# Fitting a minibinder to TsaB, one mutant at a time

An arginine juts from one helix of the target, its long, charged side chain surrounded by valines, alanines and a phenylalanine. That target was TsaB, a subunit of a tRNA-modifying complex, from an Alphaproteobacteria bacterium. All structures and binding outcomes here came from a prediction model, and nothing was measured in the lab.

Target sequence: MKDPHLRILALDTTLSACSVALLADSEIVGFETACIARGHAEALLPMVMQVCAQAEKTLADIDRIAVTVGPGTFVGIRVGVAAARAFGLALDIPVTGVTTLEALAATAKPDTGPIAAVIDARNNQYYAQLFDGENRPADKPQLLQTEALITLVSDAAASLTGPGADALAAAIAAQSSCRSPIIPVLTPDARIIAQLATGREAQAPNTIRPLYLRPPDAKLPHARTPRSIA

Starting binder, 83 residues: MAEEEIRELYEEAKKSRDLKAFYKLFRAMIDQIHDPELKIIFEVQGSILLEALEEAAEEGDEEGYEEALKAIEETVEFFLEIV

The arginine was the target's R78, and at the start it formed a salt bridge with binder E55. Most of the binder's contacts came from its third helix, with others from the fourth. A script chose the mutations, and each mutant was compared with the baseline, the best design up to that point.

## V44L + D61M

V44L + D61M was predicted to bind worse. Binder V44 had nestled against target L45, A86 and F87, while D61 sat in a loop with no lasting contact. The mutant could not be placed reliably. Leucine may have crowded the site, but neither mutation was tried alone.

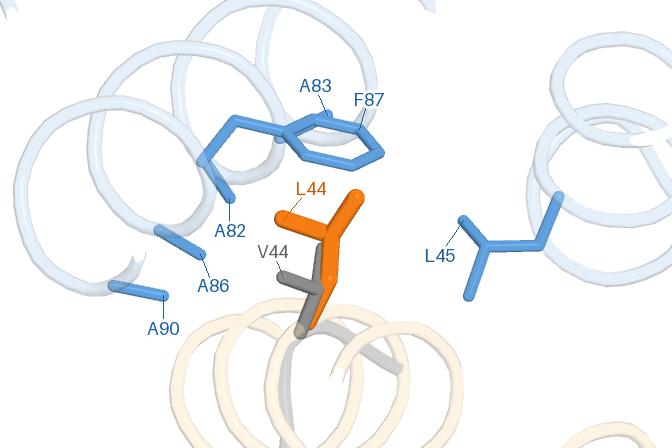
V44L overlaid on the earlier pose near target L45, A86 and F87, with the old side chain gray, the new one orange and target residues blue. These views use one predicted model apiece and draw its polar contacts as dashes; only those that persist from model to model count as bonds in the text.

## I48V

Computed binding went up with I48V, which became the baseline. On the third helix, isoleucine had touched target A82 and A83, whereas valine touched A41 and A83. The binder shifted, bringing Y23, F26 and I30 of its second helix onto I229 in the target's tail. The smaller side chain probably allowed this new seating.

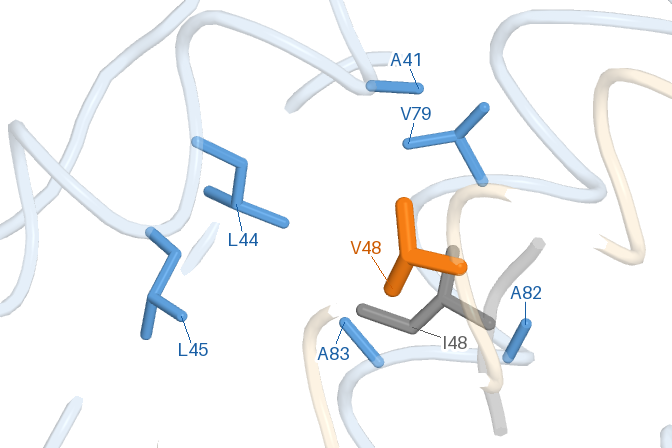
I48V among target A41, A82 and A83.

## V48M + E51W

The predicted effect of V48M + E51W was negative, and no dependable pose emerged. Methionine lengthened the side chain facing target A41 and A83, while tryptophan removed the charge that had paired with target R78 and R224. Either could have hurt.

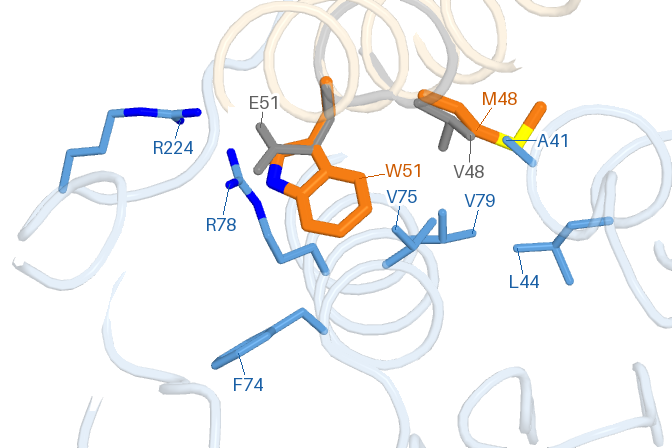
V48M + E51W overlaid on the earlier pose near target A41, R78 and R224.

## I40L + E54S

With I40L + E54S, computed binding fell sharply. Binder I40 had rested on target L59, A90 and L91, and E54 had formed salt bridges with target R224 and R227. The mutant's placement was too uncertain to show which change mattered.

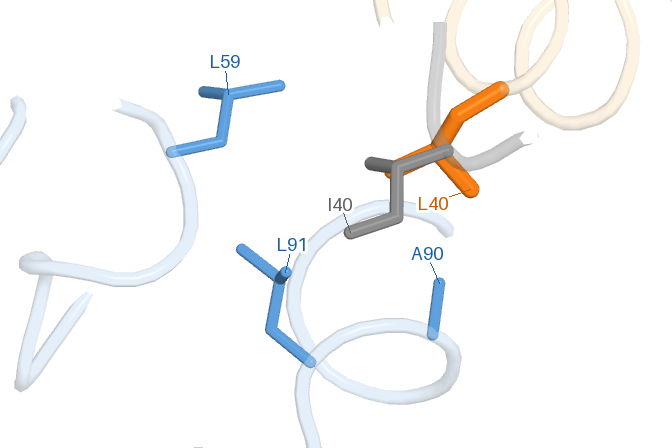
I40L beside target L59, A90 and L91.

## E51D

E51D left predicted binding about the same and was not kept. Aspartate lost glutamate's packing against target R78 and A82 but preserved the salt bridges to R78 and R224, suggesting that charge mattered more than length.

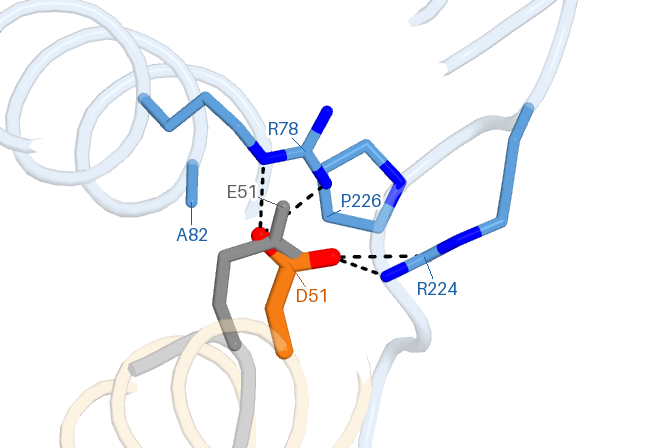
E51D with target R78, A82 and R224.

## I41L + L49H

I41L + L49H was predicted to bind better, and both mutations were carried forward. Binder I41 had touched target L45 and M49; leucine also reached target V48, L59 and F87, apparently filling this oily patch more fully. Histidine kept the old leucine's contact with target A41 but lost E42. Nearby, binder Q45 gained a hydrogen bond to the target's A41 backbone.

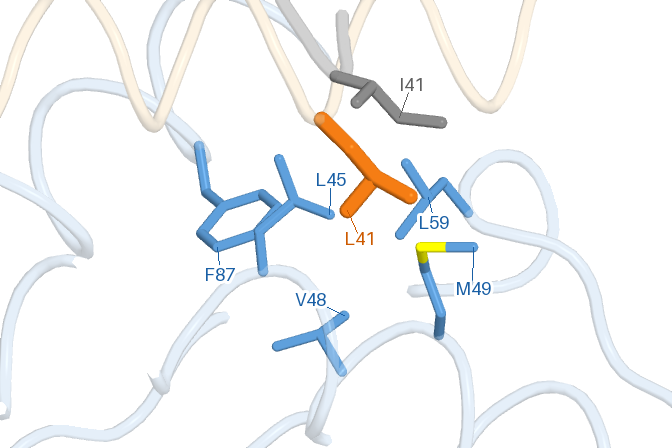
I41L against target L45, V48, M49, L59 and F87.

## L19I

Computed binding went down with L19I. This second-helix position had made no consistent contact, and isoleucine only grazed target R227. Elsewhere, binder L38 and L41 lost some hydrophobic packing, so the cost may have been indirect.

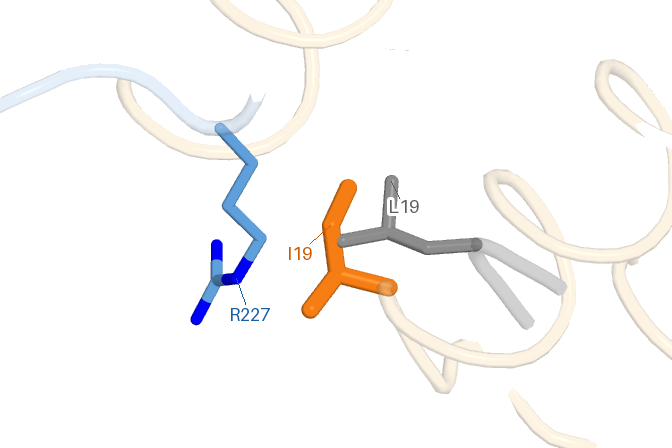
L19I near target R227.

## S47M + E51D + E74K + I82V

The predicted effect of S47M + E51D + E74K + I82V was positive, making it the baseline. Serine had only brushed target A86, but methionine packed there and against R227, S228 and I229, linking the target's helix to its tail. Binder D51 paired with target R78 in place of R85.

On the fourth helix, E74K turned an acid lying against target E42 into a salt-bridge partner, and I82V gave up contact with target M49. The methionine and the charge reversal were plausible contributors, though neither was isolated.

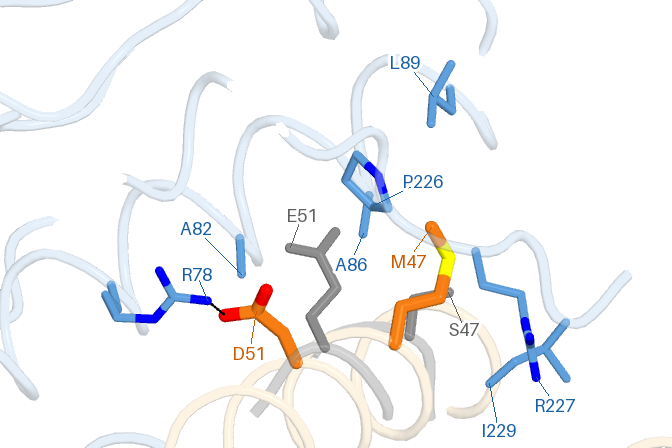
S47M and E51D among target R78, A82, A86, R227 and I229.

## Y23E + I40K + E43Q + A71S

Y23E + I40K + E43Q + A71S raised computed binding and was adopted whole. Binder position 23 traded its contacts with target I229 for a salt bridge to R227. Glutamine 43 hydrogen-bonded to the I229 backbone, which glutamate had scarcely approached. Lysine 40 lost target L59, kept L91 and bonded to the A90 backbone, while serine 71 added a hydrogen bond to target E42. Together, these polar groups seemed well matched to the site's edges.

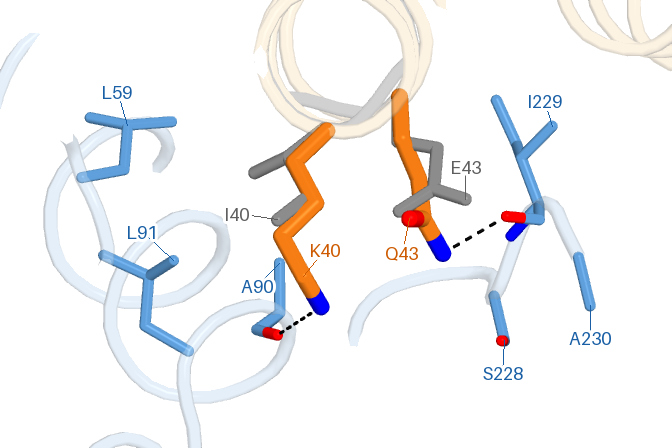
I40K and E43Q near target A90, L91 and I229.

## K15R + Q45T + E73I

K15R + Q45T + E73I was predicted to bind far worse. Binder positions 15 and 73 had no stable target contact before or after. Q45 had hydrogen-bonded to the backbone of target A41 and L45, whereas the shorter threonine only packed against L45. Losing those bonds was the likeliest cause, although the other mutations could have contributed.

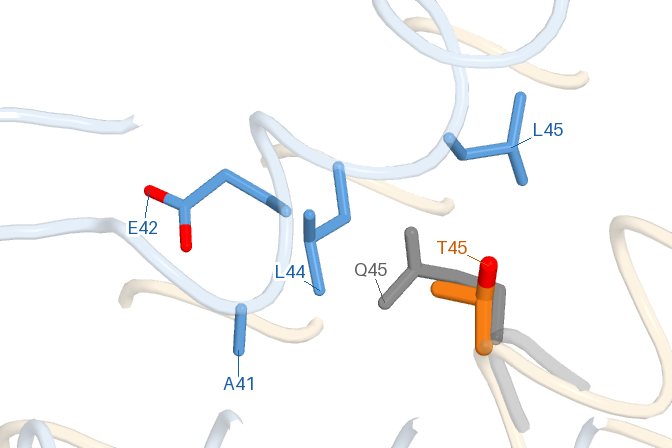
Q45T beside target A41 and L45.

## E54S

Computed binding hardly moved with E54S, so the baseline stood. A hydrogen bond to target R227 replaced salt bridges to R224 and R227. The charge appeared dispensable here, casting suspicion on I40L in the earlier pair, albeit in a different background.

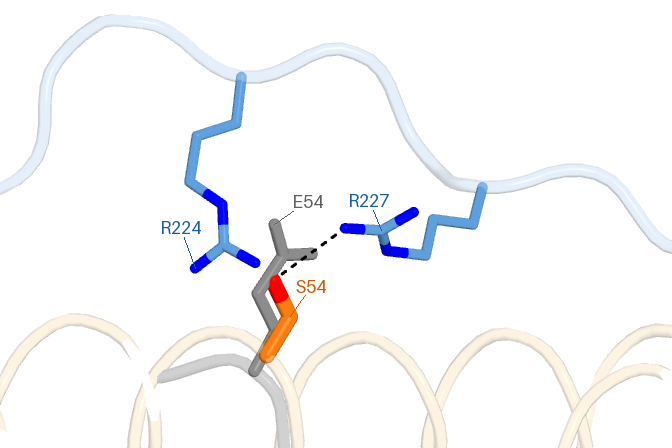
E54S with target R224 and R227.

## H49L

Reverting with H49L had a negative predicted effect. Histidine had been lying against target E42, while leucine merely skimmed A41, and binder Q45 lost its bond to the target's L45 backbone. A polar ring probably suited this acidic neighborhood better.

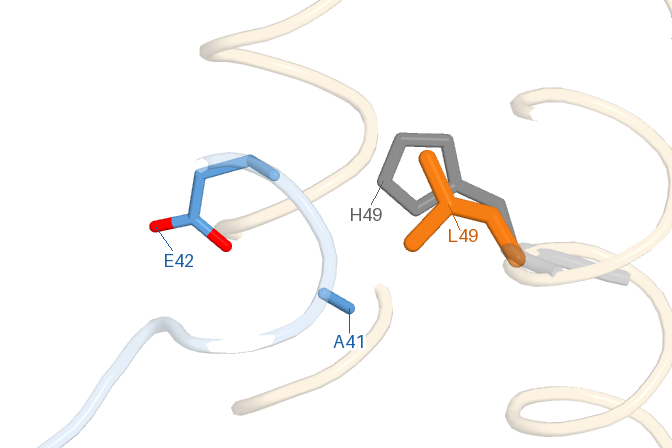
H49L near target A41 and E42.

## D51W

D51W lowered computed binding. Tryptophan packed against target A82, R85 and P226, but aspartate's salt bridge to R224 vanished, as did the one from binder E55. Among these arginines, extra surface apparently could not replace negative charge.

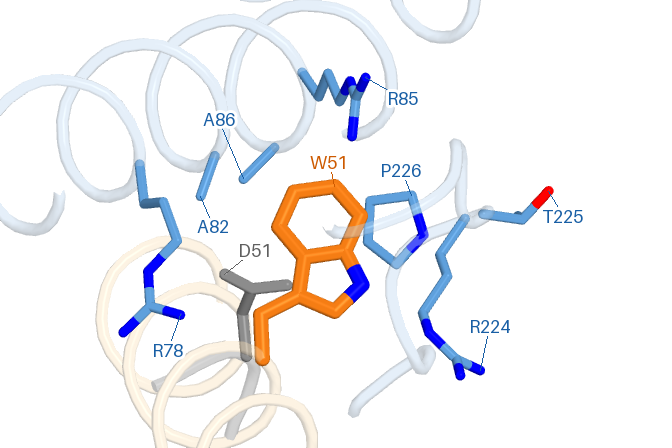
D51W among target A82, R85, R224 and P226.

## L50I + S71L

The predicted effect of L50I + S71L was strongly negative, with no trustworthy pose. Binder L50 had leaned on target R227 and I229, and S71 had hydrogen-bonded to target E42. Leucine at 71 could not make that bond and may have been too bulky, but the altered branching at 50 remained a suspect too.

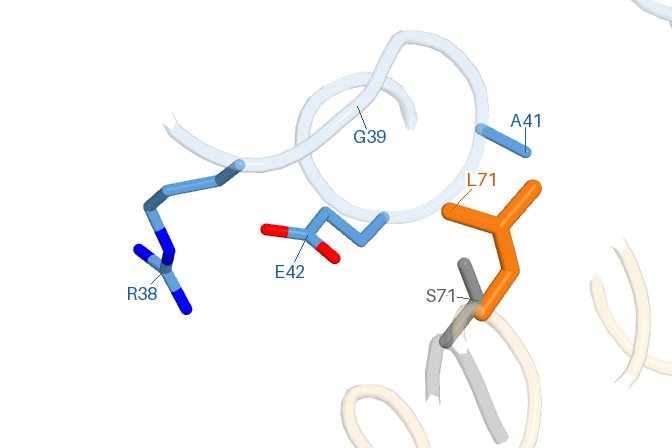
S71L near target R38, A41 and E42.

## V48E + E59M

Computed binding dropped steeply for V48E + E59M, and the binder's position became uncertain. Binder V48 had sat on target A83, whereas E59 had only faint contact with target K219. Forcing a longer, charged side chain into the alanine patch seemed the more likely problem.

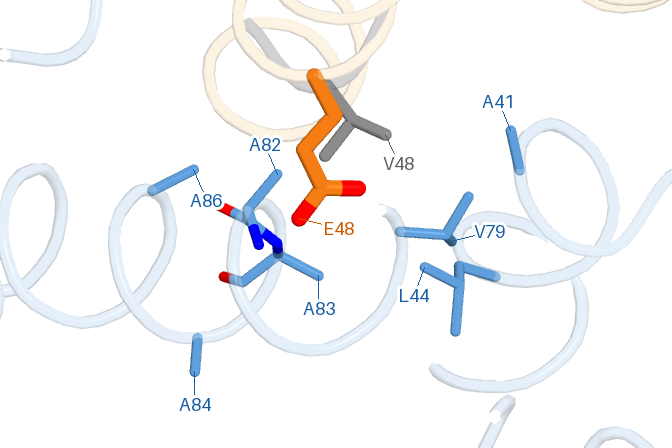
V48E overlaid on the earlier pose near target V79, A82 and A83.

## A52L + K70E

A52L + K70E was predicted to bind better and became the baseline. Neither binder position had held a regular contact. Leucine now reached target R78 and V79, and glutamate took over a salt bridge to target R38 from binder E67. Either the added packing or the matched charge could explain the gain.

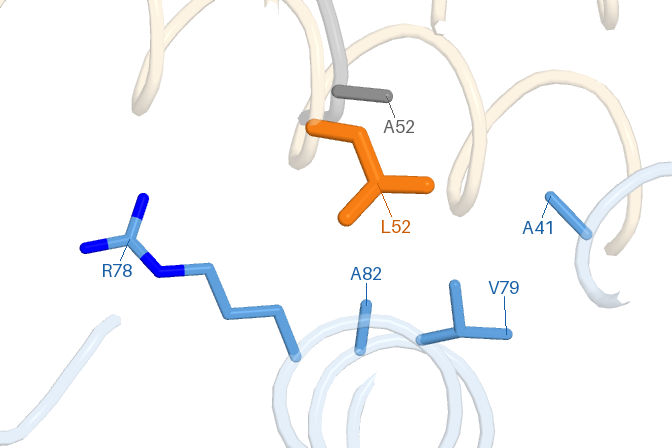
A52L beside target R78 and V79.

## L19I + V48T + G64F

Computed binding rose with L19I + V48T + G64F, and all were kept. Phenylalanine, on the fourth helix, covered target V75 and R78 where glycine had offered nothing. Threonine, similar in shape to valine, retained target A82 and A83. Isoleucine 19 now packed against target R227. Since L19I alone had lowered predicted binding earlier, it either behaved differently here or was carried by its companions.

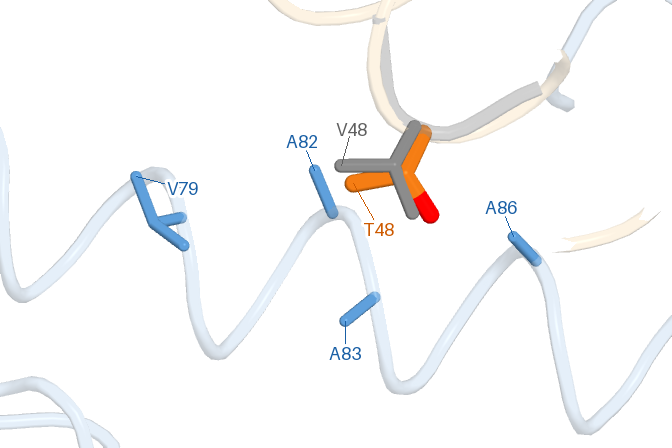
V48T against target A82 and A83.

## R27T + L41F

R27T + L41F made little predicted difference and was set aside. Binder position 27 only skirted the target's tail with either residue. Phenylalanine kept leucine's contacts with target V48, M49 and L59 and added L45 and C52, suggesting room for a ring but no clear reward.

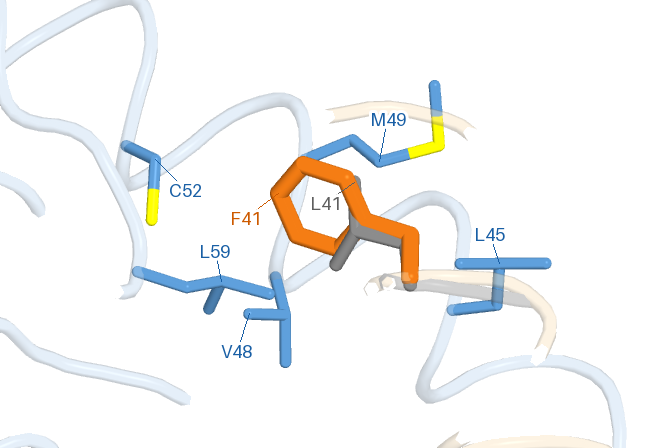
L41F among target L45, V48, M49, C52 and L59.

## What the target wants

The best design was the baseline reached with L19I + V48T + G64F. It was predicted to bind far better than the start, with a confidently modelled interface.

Final binder: MAEEEIRELYEEAKKSRDIKAFEKLFRAMIDQIHDPELKKLFQVQGMTHLDLLEEAAEEGDEEFYEEALESIEKTVEFFLEVV

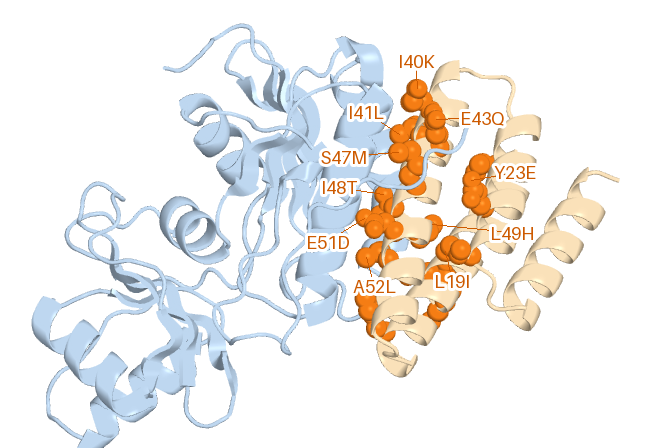
The final complex, with the target pale blue, the binder pale orange and side chains that differ from the start as orange spheres.

The predictions favored a hydrophobic spine along the binder's third helix: leucine or phenylalanine at 41 against target M49 and L59, valine at 44 on A86 and F87, and methionine at 47 reaching I229. Position 48, over the target's alanines, did best with compact valine or threonine. Binder L52 and F64 added packing around target R78, while F26, I30 and L50 held target I229. Many of these residues arrived in groups, so their individual worth remained uncertain.

Around that spine, the predictions favored matched polar groups: an acid at binder 51 among the target's arginines, glutamates at 23 and 70 for target R227 and R38, and H49, S71 and K74 facing target E42. Binder K40, Q43 and Q45 supplied hydrogen bonds to the target's backbone.

The clearest things to avoid were tryptophan at 51 and leucine at 49, each of which lowered computed binding alone. Mutants with a long or charged residue at 48, threonine at 45, or leucine at 40, 44 or 71 were also predicted to bind worse, though always alongside other mutations.